A binder for this site on the HigA-family addiction module antidote protein from Verrucomicrobiota had to recognize two kinds of surface at once. The target's N-terminal loop offered exposed backbone and a few nonpolar side chains, while the adjoining helices set aromatic and aliphatic groups beside charged ones. The problem was to bury the nonpolar parts without leaving their polar neighbors stripped of water and unpaired.

Target sequence: MKTQSKSQTGAPDRLPNPHPGRILRKHFLEPLQMTQVQLHEATGIPTSRITELIKERRGITADTAIRLARVLGPHPQFWIGLQATYDLEEAMLSKGKEYDALKRYPMPAAVAA

Starting nanobody (VHH) sequence: QVQLQESGGGLVQAGGSLRLSCAASGTISKFKFIGWYRQAPGKERELVAGILGGIFPEYADSVKSRFTISRDNAKNTVYLQMNSLKPEDTAVYYCAARRFFSPRADYWGQGTQVTVSS

Predicted starting complex, target first:
């Protein structure tokens, strides 16, 4: 039987990269005991979209970030920032070698300054 | 390059308390994740507590209500207050971190032993 050592110790493959939907669910909706229907009524975001977001199947758009910030705080940049850093890190995890092979286009010094 | 150094481990009787410290060489407000893992002999390393998204503490179910994670940004230090310790909490505790916008650099401390005697 060929198995990876299950009893060997070692660092996990990666540290947590929380999706904004997890943050919404665990740190806003659950502590507030706010239902998805209540969030829909407050923000106008369709309930199906809220469900996909908290299940981490959908990302946050600018429209969603503004609506969440208005109702729950803190500000749209918080929600957009969570989404942007999530996407960047997932991409680097899956395609980092492909990105490393891309070559920097030569730029004149005056443009770089 | 971030270096993490744990301290505060030791031997304690069940029901006792310990406070672990993790001193970072970089500004901790820039960590997307910083927190604590533990590893008992013969077991996989498991998440104990962490600060996610730079501000939200989260805990494993087995330690929720007994452990509290906190940070002191001025000292670049994260703390794990461990109360009501049980023999099952015996493990090497590791501090771990990842910065925002540094997707391939996970940082780990050397570990500190916590032993809870019955």
């Amino acid at each position: 039987m060929k198995t990876q050592s299950k009893s060997q110790t070692g660092a996990p493959d990666r540290l947590p990269n929380p999706h904004p939907g997890r943050i919404l669910r665990k740190h806003f909706l659950e502590p507030l005991q706010m239902t998805q229907v209540q969030l829909h009524e407050a923000t106008g975001i369709p309930t199906s979209r809220i469900t996909e977001l908290i299940k981490e199947r959908r990302g946050i758009t600018a429209d969603t970030a503004i609506r969440l910030a208005r109702v729950l705080g803190p500000h749209p940049q918080f929600w957009i920032g969570l989404q942007a850093t999530y996407d960047l890190e997932e991409a680097m995890l899956s395609k980092g070698k492909e990105y490393d092979a891309l070559k920097r286009y030569p730029m004149p010094a005056a443009v770089a300054a | 390059q971030v270096q993490l150094q744990e301290s505060g481990g030791g031997l304690v009787q069940a029901g006792g308390s310990l406070r672990l410290s993790c001193a970072a060489s970089g500004t901790i407000s820039k960590f997307k994740f910083i927190g604590w893992y533990r590893q008992a002999p013969g077991k996989e390393r498991e998440l104990v507590a962490g600060i996610l998204g730079g501000i939200f503490p989260e805990y494993a179910d087995s330690v929720k209500s007994r452990f509290t994670i906190s940070r002191d940004n001025a000292k670049n230090t994260v703390y794990l207050q461990m109360n009501s310790l049980k023999p099952e909490d015996t493990a090497v505790y590791y501090c771990a971190a990842r910065r925002f916008f540094s997707p391939r650099a996970d940082y780990w401390g050397q570990g500190t032993q916590v032993t809870v005697s019955s």

All structures here were modeled, and every binding outcome was a prediction drawn from them, not a measurement. Residues are numbered sequentially along each chain, not by an antibody convention. Each variant was built from and compared with the reference, the best design up to that point.

## Pro57→Thr

Binder Pro57, in CDR2, only grazed target His27. Pro57→Thr against the reference was a predicted tie in binding. Threonine remained just as peripheral, which probably explained the indifference, and the mutation was not kept.

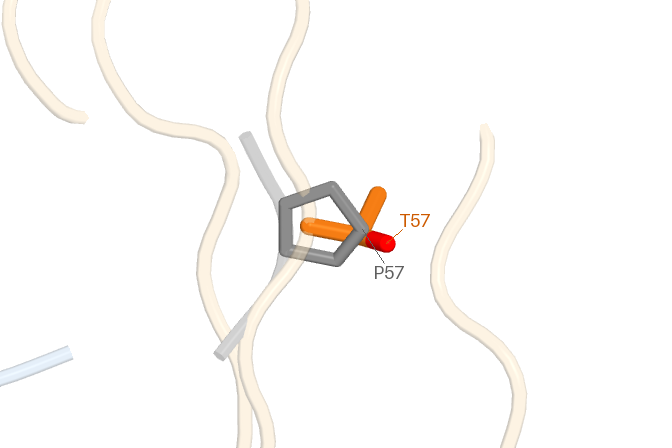
Pro57→Thr is shown with the old side chain gray and the new one orange; target residues, blue in close-ups, are here too distant to be drawn. The close-ups each come from a single predicted structure, whose polar contacts are dashed; some don't hold up in repeat predictions, and the text doesn't count them.

## Glu58→Gln + Asp106→Leu

Binder Glu58, in CDR2, formed a salt bridge with target Arg22 and a hydrogen bond with His27, while Asp106, in CDR3, lay against target Leu15. The predicted binding call for the pair was a loss, and both were discarded. No reliable complex emerged. Neutralizing the partner of Arg22 was a plausible cause, but could not be separated from the effect of the new leucine.

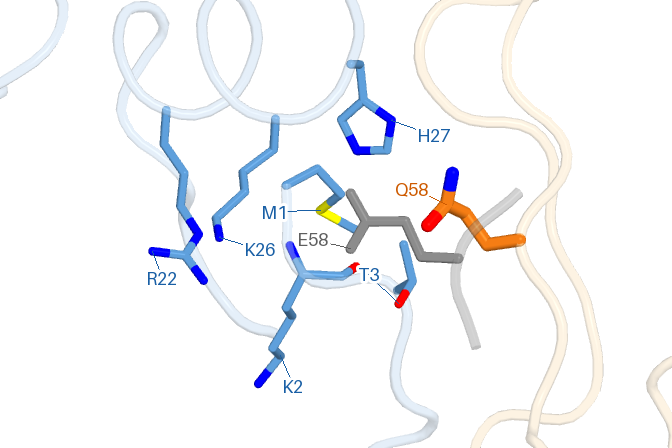
Glu58→Gln is shown with target residues including Arg22, Lys26 and His27.

## Gly53→Pro

Binder Gly53, in CDR2, scarcely reached target Pro18. The computed outcome of Gly53→Pro for target engagement was essentially no change, so glycine stayed. Proline met target Pro18 and Leu82, but this added nonpolar contact was apparently too modest to matter.

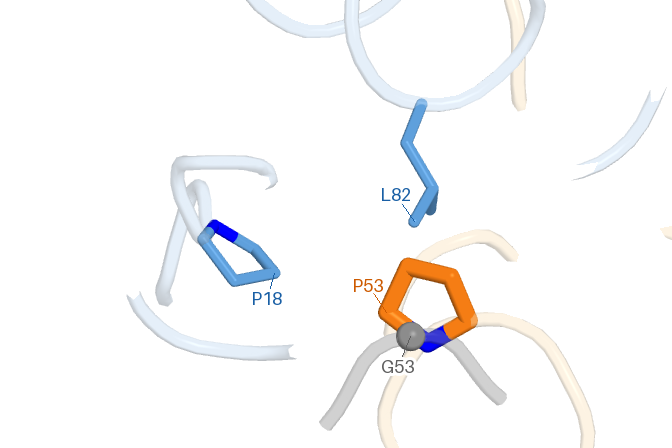
Gly53→Pro is shown with target Pro18 and Leu82.

## Phe56→Trp + Phe101→Lys

Binder Phe56, in CDR2, nestled among target Ile23, His27, Phe28 and Phe78; Phe101, in CDR3, rested on target Thr85 and Leu88. The pair was predicted to be binding-neutral and was not adopted. Tryptophan occupied much the same patch, trading Phe28 for Leu82, while lysine found no lasting partner. The patch thus seemed able to accept a larger ring.

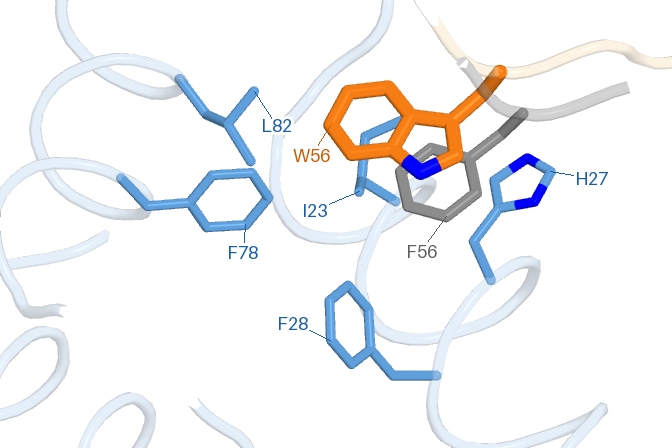
Phe56→Trp is shown with target Ile23, His27, Phe28, Phe78 and Leu82.

## Phe33→Ile

Binder Phe33, in CDR1, covered Leu15 and Pro16 of the target loop. Predicted binding with Phe33→Ile worsened, and phenylalanine was retained. The variant could not be placed with confidence, so its contacts were unknown. A shorter, branched side chain may have been a poor substitute for a flat ring against this loop.

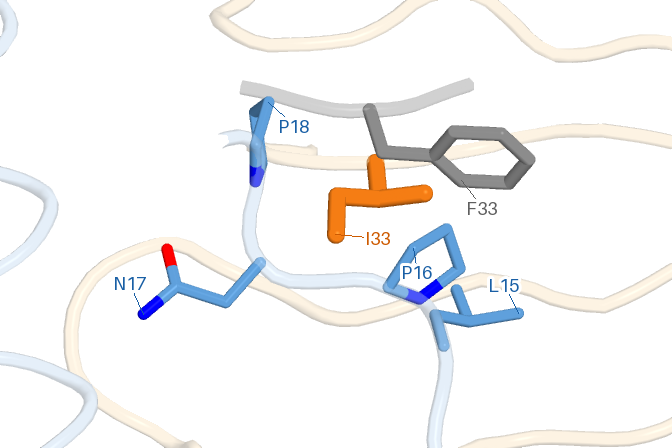
Phe33→Ile is shown with target Leu15, Pro16, Asn17 and Pro18.

## Phe33→Tyr

Phe33→Tyr added a hydroxyl to the same binder ring over target Leu15 and Pro16. The predicted binding verdict was steady, and the reference stood. Tyrosine preserved both contacts, which, set beside the isoleucine result, suggested that the aromatic face was what counted.

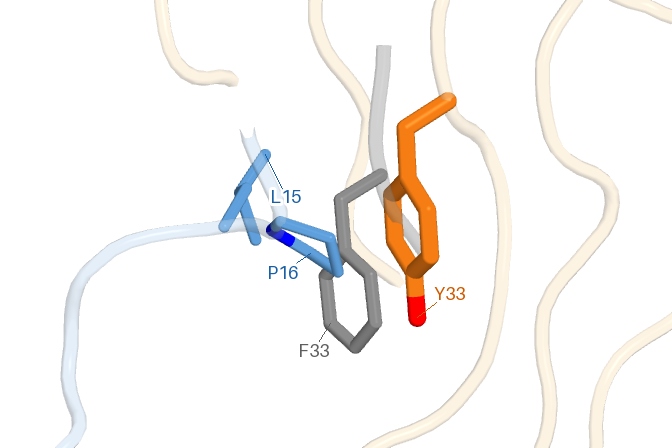
Phe33→Tyr is shown with target Leu15 and Pro16.

## Phe56→Tyr + Asp106→Glu

Binder Phe56 sat in the target's aromatic helical patch, and Asp106 adjoined target Leu15. Between this pair and the reference, the predicted advantage went to the reference. No dependable binding geometry was found. Burying a hydroxyl or lengthening the acidic side chain could each have been costly, and neither mutation was tested alone.

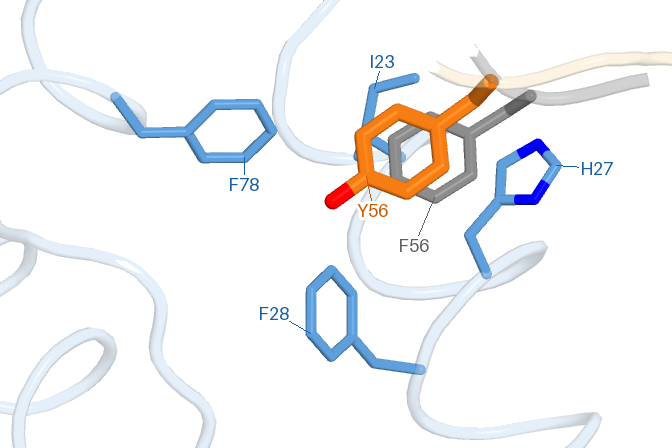
Phe56→Tyr is shown with target Ile23, His27, Phe28 and Phe78.

## Arg99→His

Binder Arg99, in CDR3, made only glancing contact with target Glu89. The computed binding call for Arg99→His was no change, and arginine remained. Histidine had no persistent target contact, consistent with a position that contributed little.

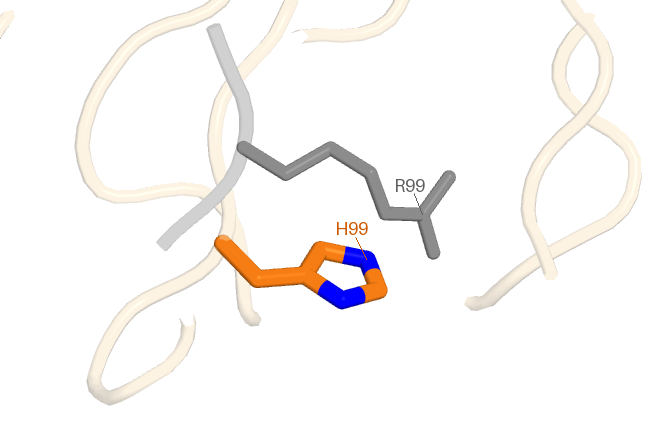
Arg99→His is shown with no target residue near enough to be drawn.

## Ala96→Tyr

The methyl group of binder Ala96, at the base of CDR3, touched target Leu15. The modeled outcome of Ala96→Tyr for engagement was a loss, and it was rejected. No trustworthy arrangement resulted. Because binder Phe33, Tyr37, Asp106 and Trp108 already surrounded that leucine, there was probably no room for another ring.

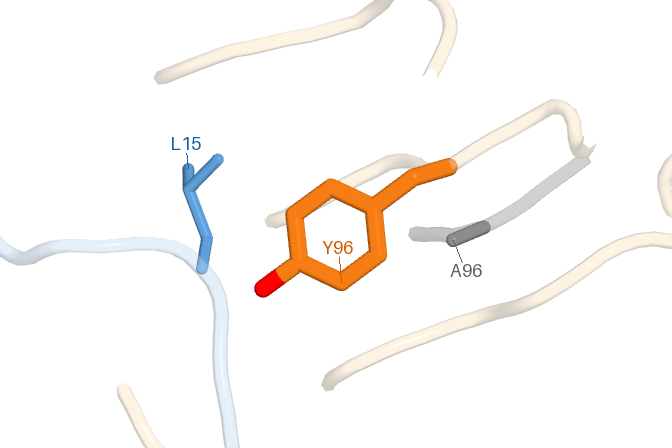
Ala96→Tyr is shown with target Leu15.

## Arg98→Lys

Binder Arg98, in CDR3, formed a salt bridge with target Glu89. Arg98→Lys was a large predicted gain for binding, and the variant became the reference. Lysine kept the salt bridge, lay against target Leu15 and Glu89, and donated a hydrogen bond to the Leu15 backbone. Binder Lys32 also gained a hydrogen bond to the backbone of target Thr85. Since the charge was unchanged, the benefit probably came from shape: a compact ammonium group may have fitted between loop and helix better than a broad guanidinium.

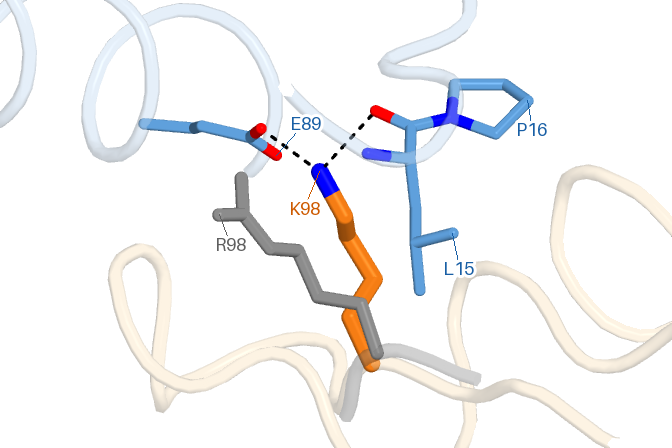
Arg98→Lys is shown with target Leu15, Pro16 and Glu89.

## Arg104→Tyr

Binder Arg104, in CDR3, leaned on target Met92 and paired with target Asp100. Predicted binding with Arg104→Tyr improved, and the mutation was carried forward. Tyrosine gave up the salt bridge and spread across target Leu88, Glu89 and Met92. Exposed ion pairs often yield little net energy in water, so covering the helix with a ring may have been worth more.

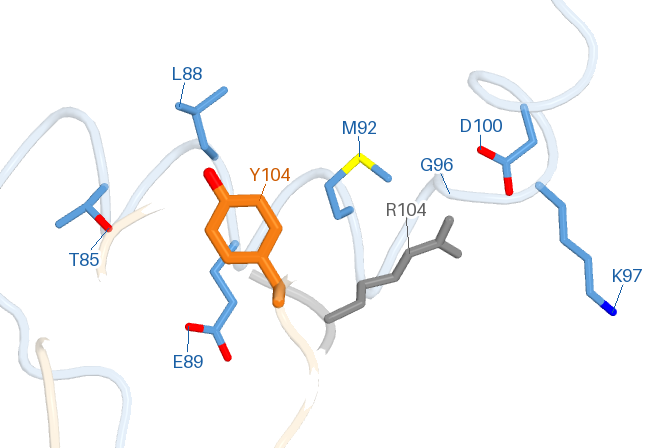
Arg104→Tyr is shown with target residues including Leu88, Glu89, Met92 and Asp100.

## Gly53→Phe + Ile55→Arg

In CDR2, binder Gly53 lay just within reach of target Pro18 and Leu82, and Ile55 brushed target Phe78. The verdict on the pair was improved predicted binding, and both entered the reference. Phe53 contacted target Pro18, Ile23, Leu82 and Thr85, whereas Arg55 only skimmed target Pro74 and Phe78. Filling a largely nonpolar hollow more fully than proline had was a reasonable explanation, although neither mutation's share was isolated.

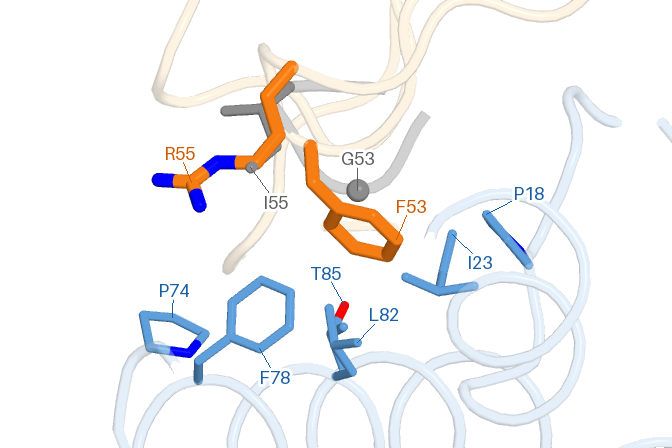
Gly53→Phe + Ile55→Arg is shown with target Pro18, Ile23, Pro74, Phe78, Leu82 and Thr85.

## Phe101→Ser + Ala105→Val

In this reference, neither Phe101 nor Ala105 of the binder's CDR3 held a stable target contact. Against the pair, the reference had a large predicted binding advantage and was retained. The nanobody shifted on the target, with Ser101 grazing target Met92 and Val105 grazing target Asp13. Binder Lys32 lost its hydrogen bonds to target Thr85, and Phe33 left target Pro16. One or both original residues may have supported the interface indirectly by shaping CDR3.

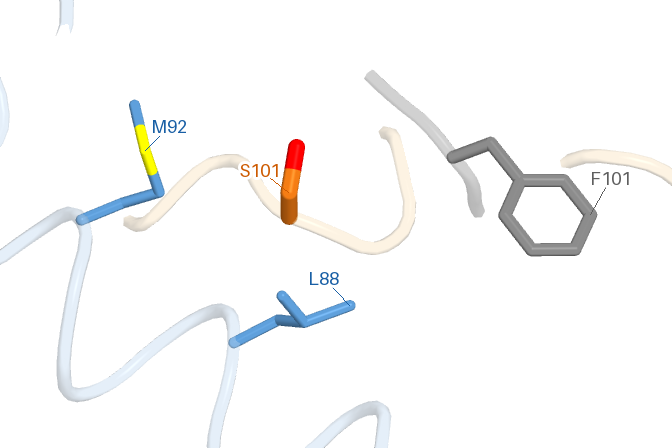
Phe101→Ser is shown with target Leu88 and Met92, the old binder overlaid on the new pose.

## Phe56→Ile

Binder Phe56 still engaged target Ile23, His27, Phe28 and Phe78. The predicted binding call for Phe56→Ile was a large loss, and it was dropped. Isoleucine kept Ile23 and His27 but reached neither target phenylalanine, and binder Phe53 lost contact with target Thr85. Hydrophobicity alone seemed insufficient without the reach and flat face of a ring.

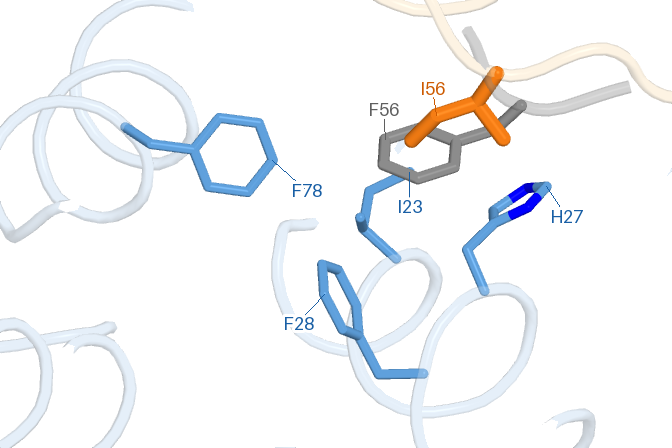
Phe56→Ile is shown with target Ile23, His27, Phe28 and Phe78.

## Pro57→Thr + Asp106→Asn

Binder Pro57 bordered target His27, while Asp106 now both touched target Leu15 and hydrogen-bonded to its backbone. The expected outcome of the pair for engagement was no change, and neither was kept. Thr57 stayed marginal, and Asn106 retained the contact but lost the hydrogen bond. A new bond from binder Lys98 to the backbone of target Pro16 may have compensated.

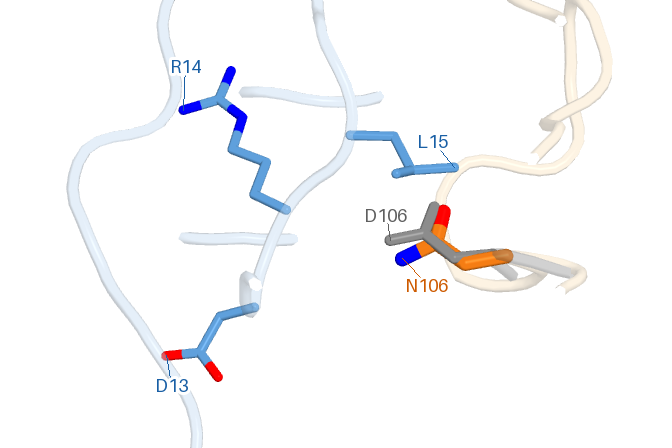
Asp106→Asn is shown with target Asp13, Arg14 and Leu15.

## Asp106→Asn

Here binder Asp106, the partner of target Leu15, was mutated alone. Asp106→Asn was computed to be binding-neutral, leaving the reference in place. The same exchange of backbone hydrogen bonds recurred, suggesting that the negative charge was dispensable when size and polarity were conserved.

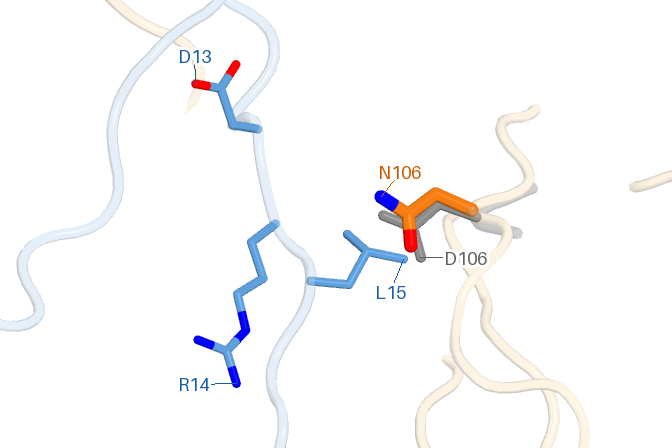
Asp106→Asn is shown beside target Asp13, Arg14 and Leu15.

## Arg55→Tyr + Phe56→Ser

Binder Arg55 lay at the rim near target Pro74 and Phe78, and Phe56 filled the aromatic patch. Predicted binding with the pair worsened sharply, and both were rejected. No credible complex was obtained. Loss of the ring at position 56 was the likelier cause, given the isoleucine result, but a contribution from Tyr55 could not be excluded.

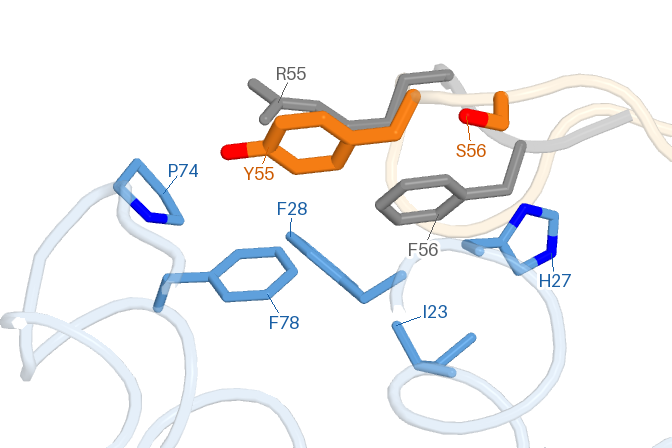
Arg55→Tyr + Phe56→Ser is shown with target Ile23, His27, Phe28, Pro74 and Phe78.

## Pro57→Thr revisited

Binder Pro57 still had only a slight contact with target His27. The modeled binding verdict for Pro57→Thr was steady, and proline stayed. Threonine remained at the edge, and a hydrogen bond gained between binder Lys98 and the target Pro16 backbone brought no evident benefit.

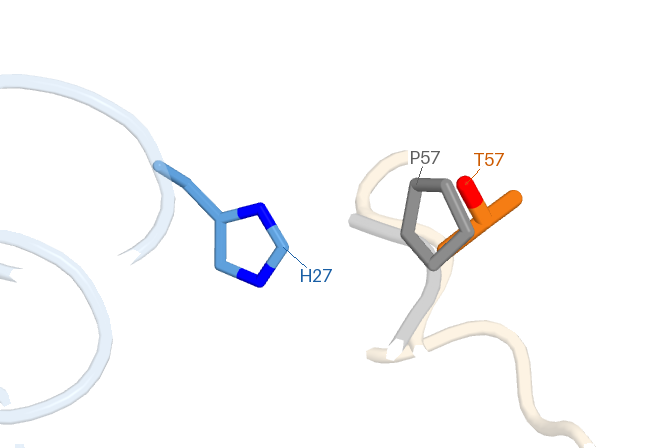
Pro57→Thr is shown with target His27.

## Phe53→Asn + Lys98→Arg

Binder Phe53 filled the hollow around target Pro18 and Leu82, and Lys98 linked target Leu15 to Glu89. Between this pair and the reference, predicted binding favored the reference. Asn53 made only faint contacts in the hollow. Arg98 kept the salt bridge but bonded to the backbone of target Pro16 instead of Leu15. Both mutations undid features of earlier gains, so either or both could have been responsible.

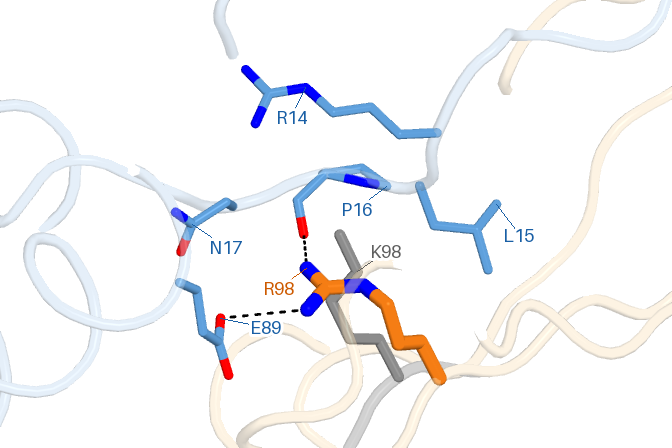
Lys98→Arg is shown with target Arg14, Leu15, Pro16, Asn17 and Glu89.

## What the predictions favored

The best design carried Gly53→Phe + Ile55→Arg + Arg98→Lys + Arg104→Tyr. Its interface was modeled with confidence, and its predicted binding was far better than that of the starting nanobody.

Final sequence: QVQLQESGGGLVQAGGSLRLSCAASGTISKFKFIGWYRQAPGKERELVAGILFGRFPEYADSVKSRFTISRDNAKNTVYLQMNSLKPEDTAVYYCAAKRFFSPYADYWGQGTQVTVSS

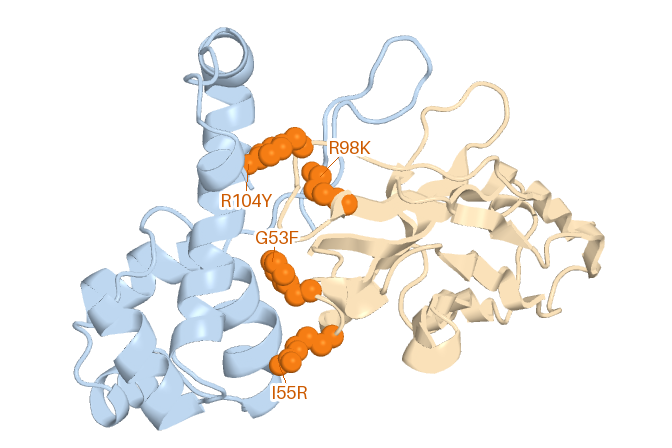
The final complex is shown with the target pale blue, the binder pale orange and the side chains that differ from the start as orange spheres.

Along the target loop, the predictions favored enclosing Leu15 with binder Phe33, Tyr37 and Trp108, together with a small residue at position 96 and a short polar one at 106. Tyrosine served as well at 33, as did asparagine at 106. Lysine at binder position 98, joining the loop backbone to target Glu89, gave the clearest single gain.

On the helices, they favored an aromatic ring at binder position 56 among target Ile23, His27, Phe28 and Phe78, tyrosine at 104 against target Met92, and probably a large nonpolar side chain at 53. Polar contacts flanked these rings in the model, from binder Lys32 to target Asn17, Thr85 and Glu89, and from binder Glu58 to target Arg22 and His27. Binder positions 57 and 99 were indifferent to the mutations tried.

The predictions disfavored replacing the binder's rings at 33 or 56 with isoleucine and crowding position 96. Paired mutations also gave reason for caution about neutralizing Glu58, placing a hydroxyl at 56, putting leucine or glutamate at 106, and altering CDR3 positions 101 and 105 merely because they made no steady contact with the target.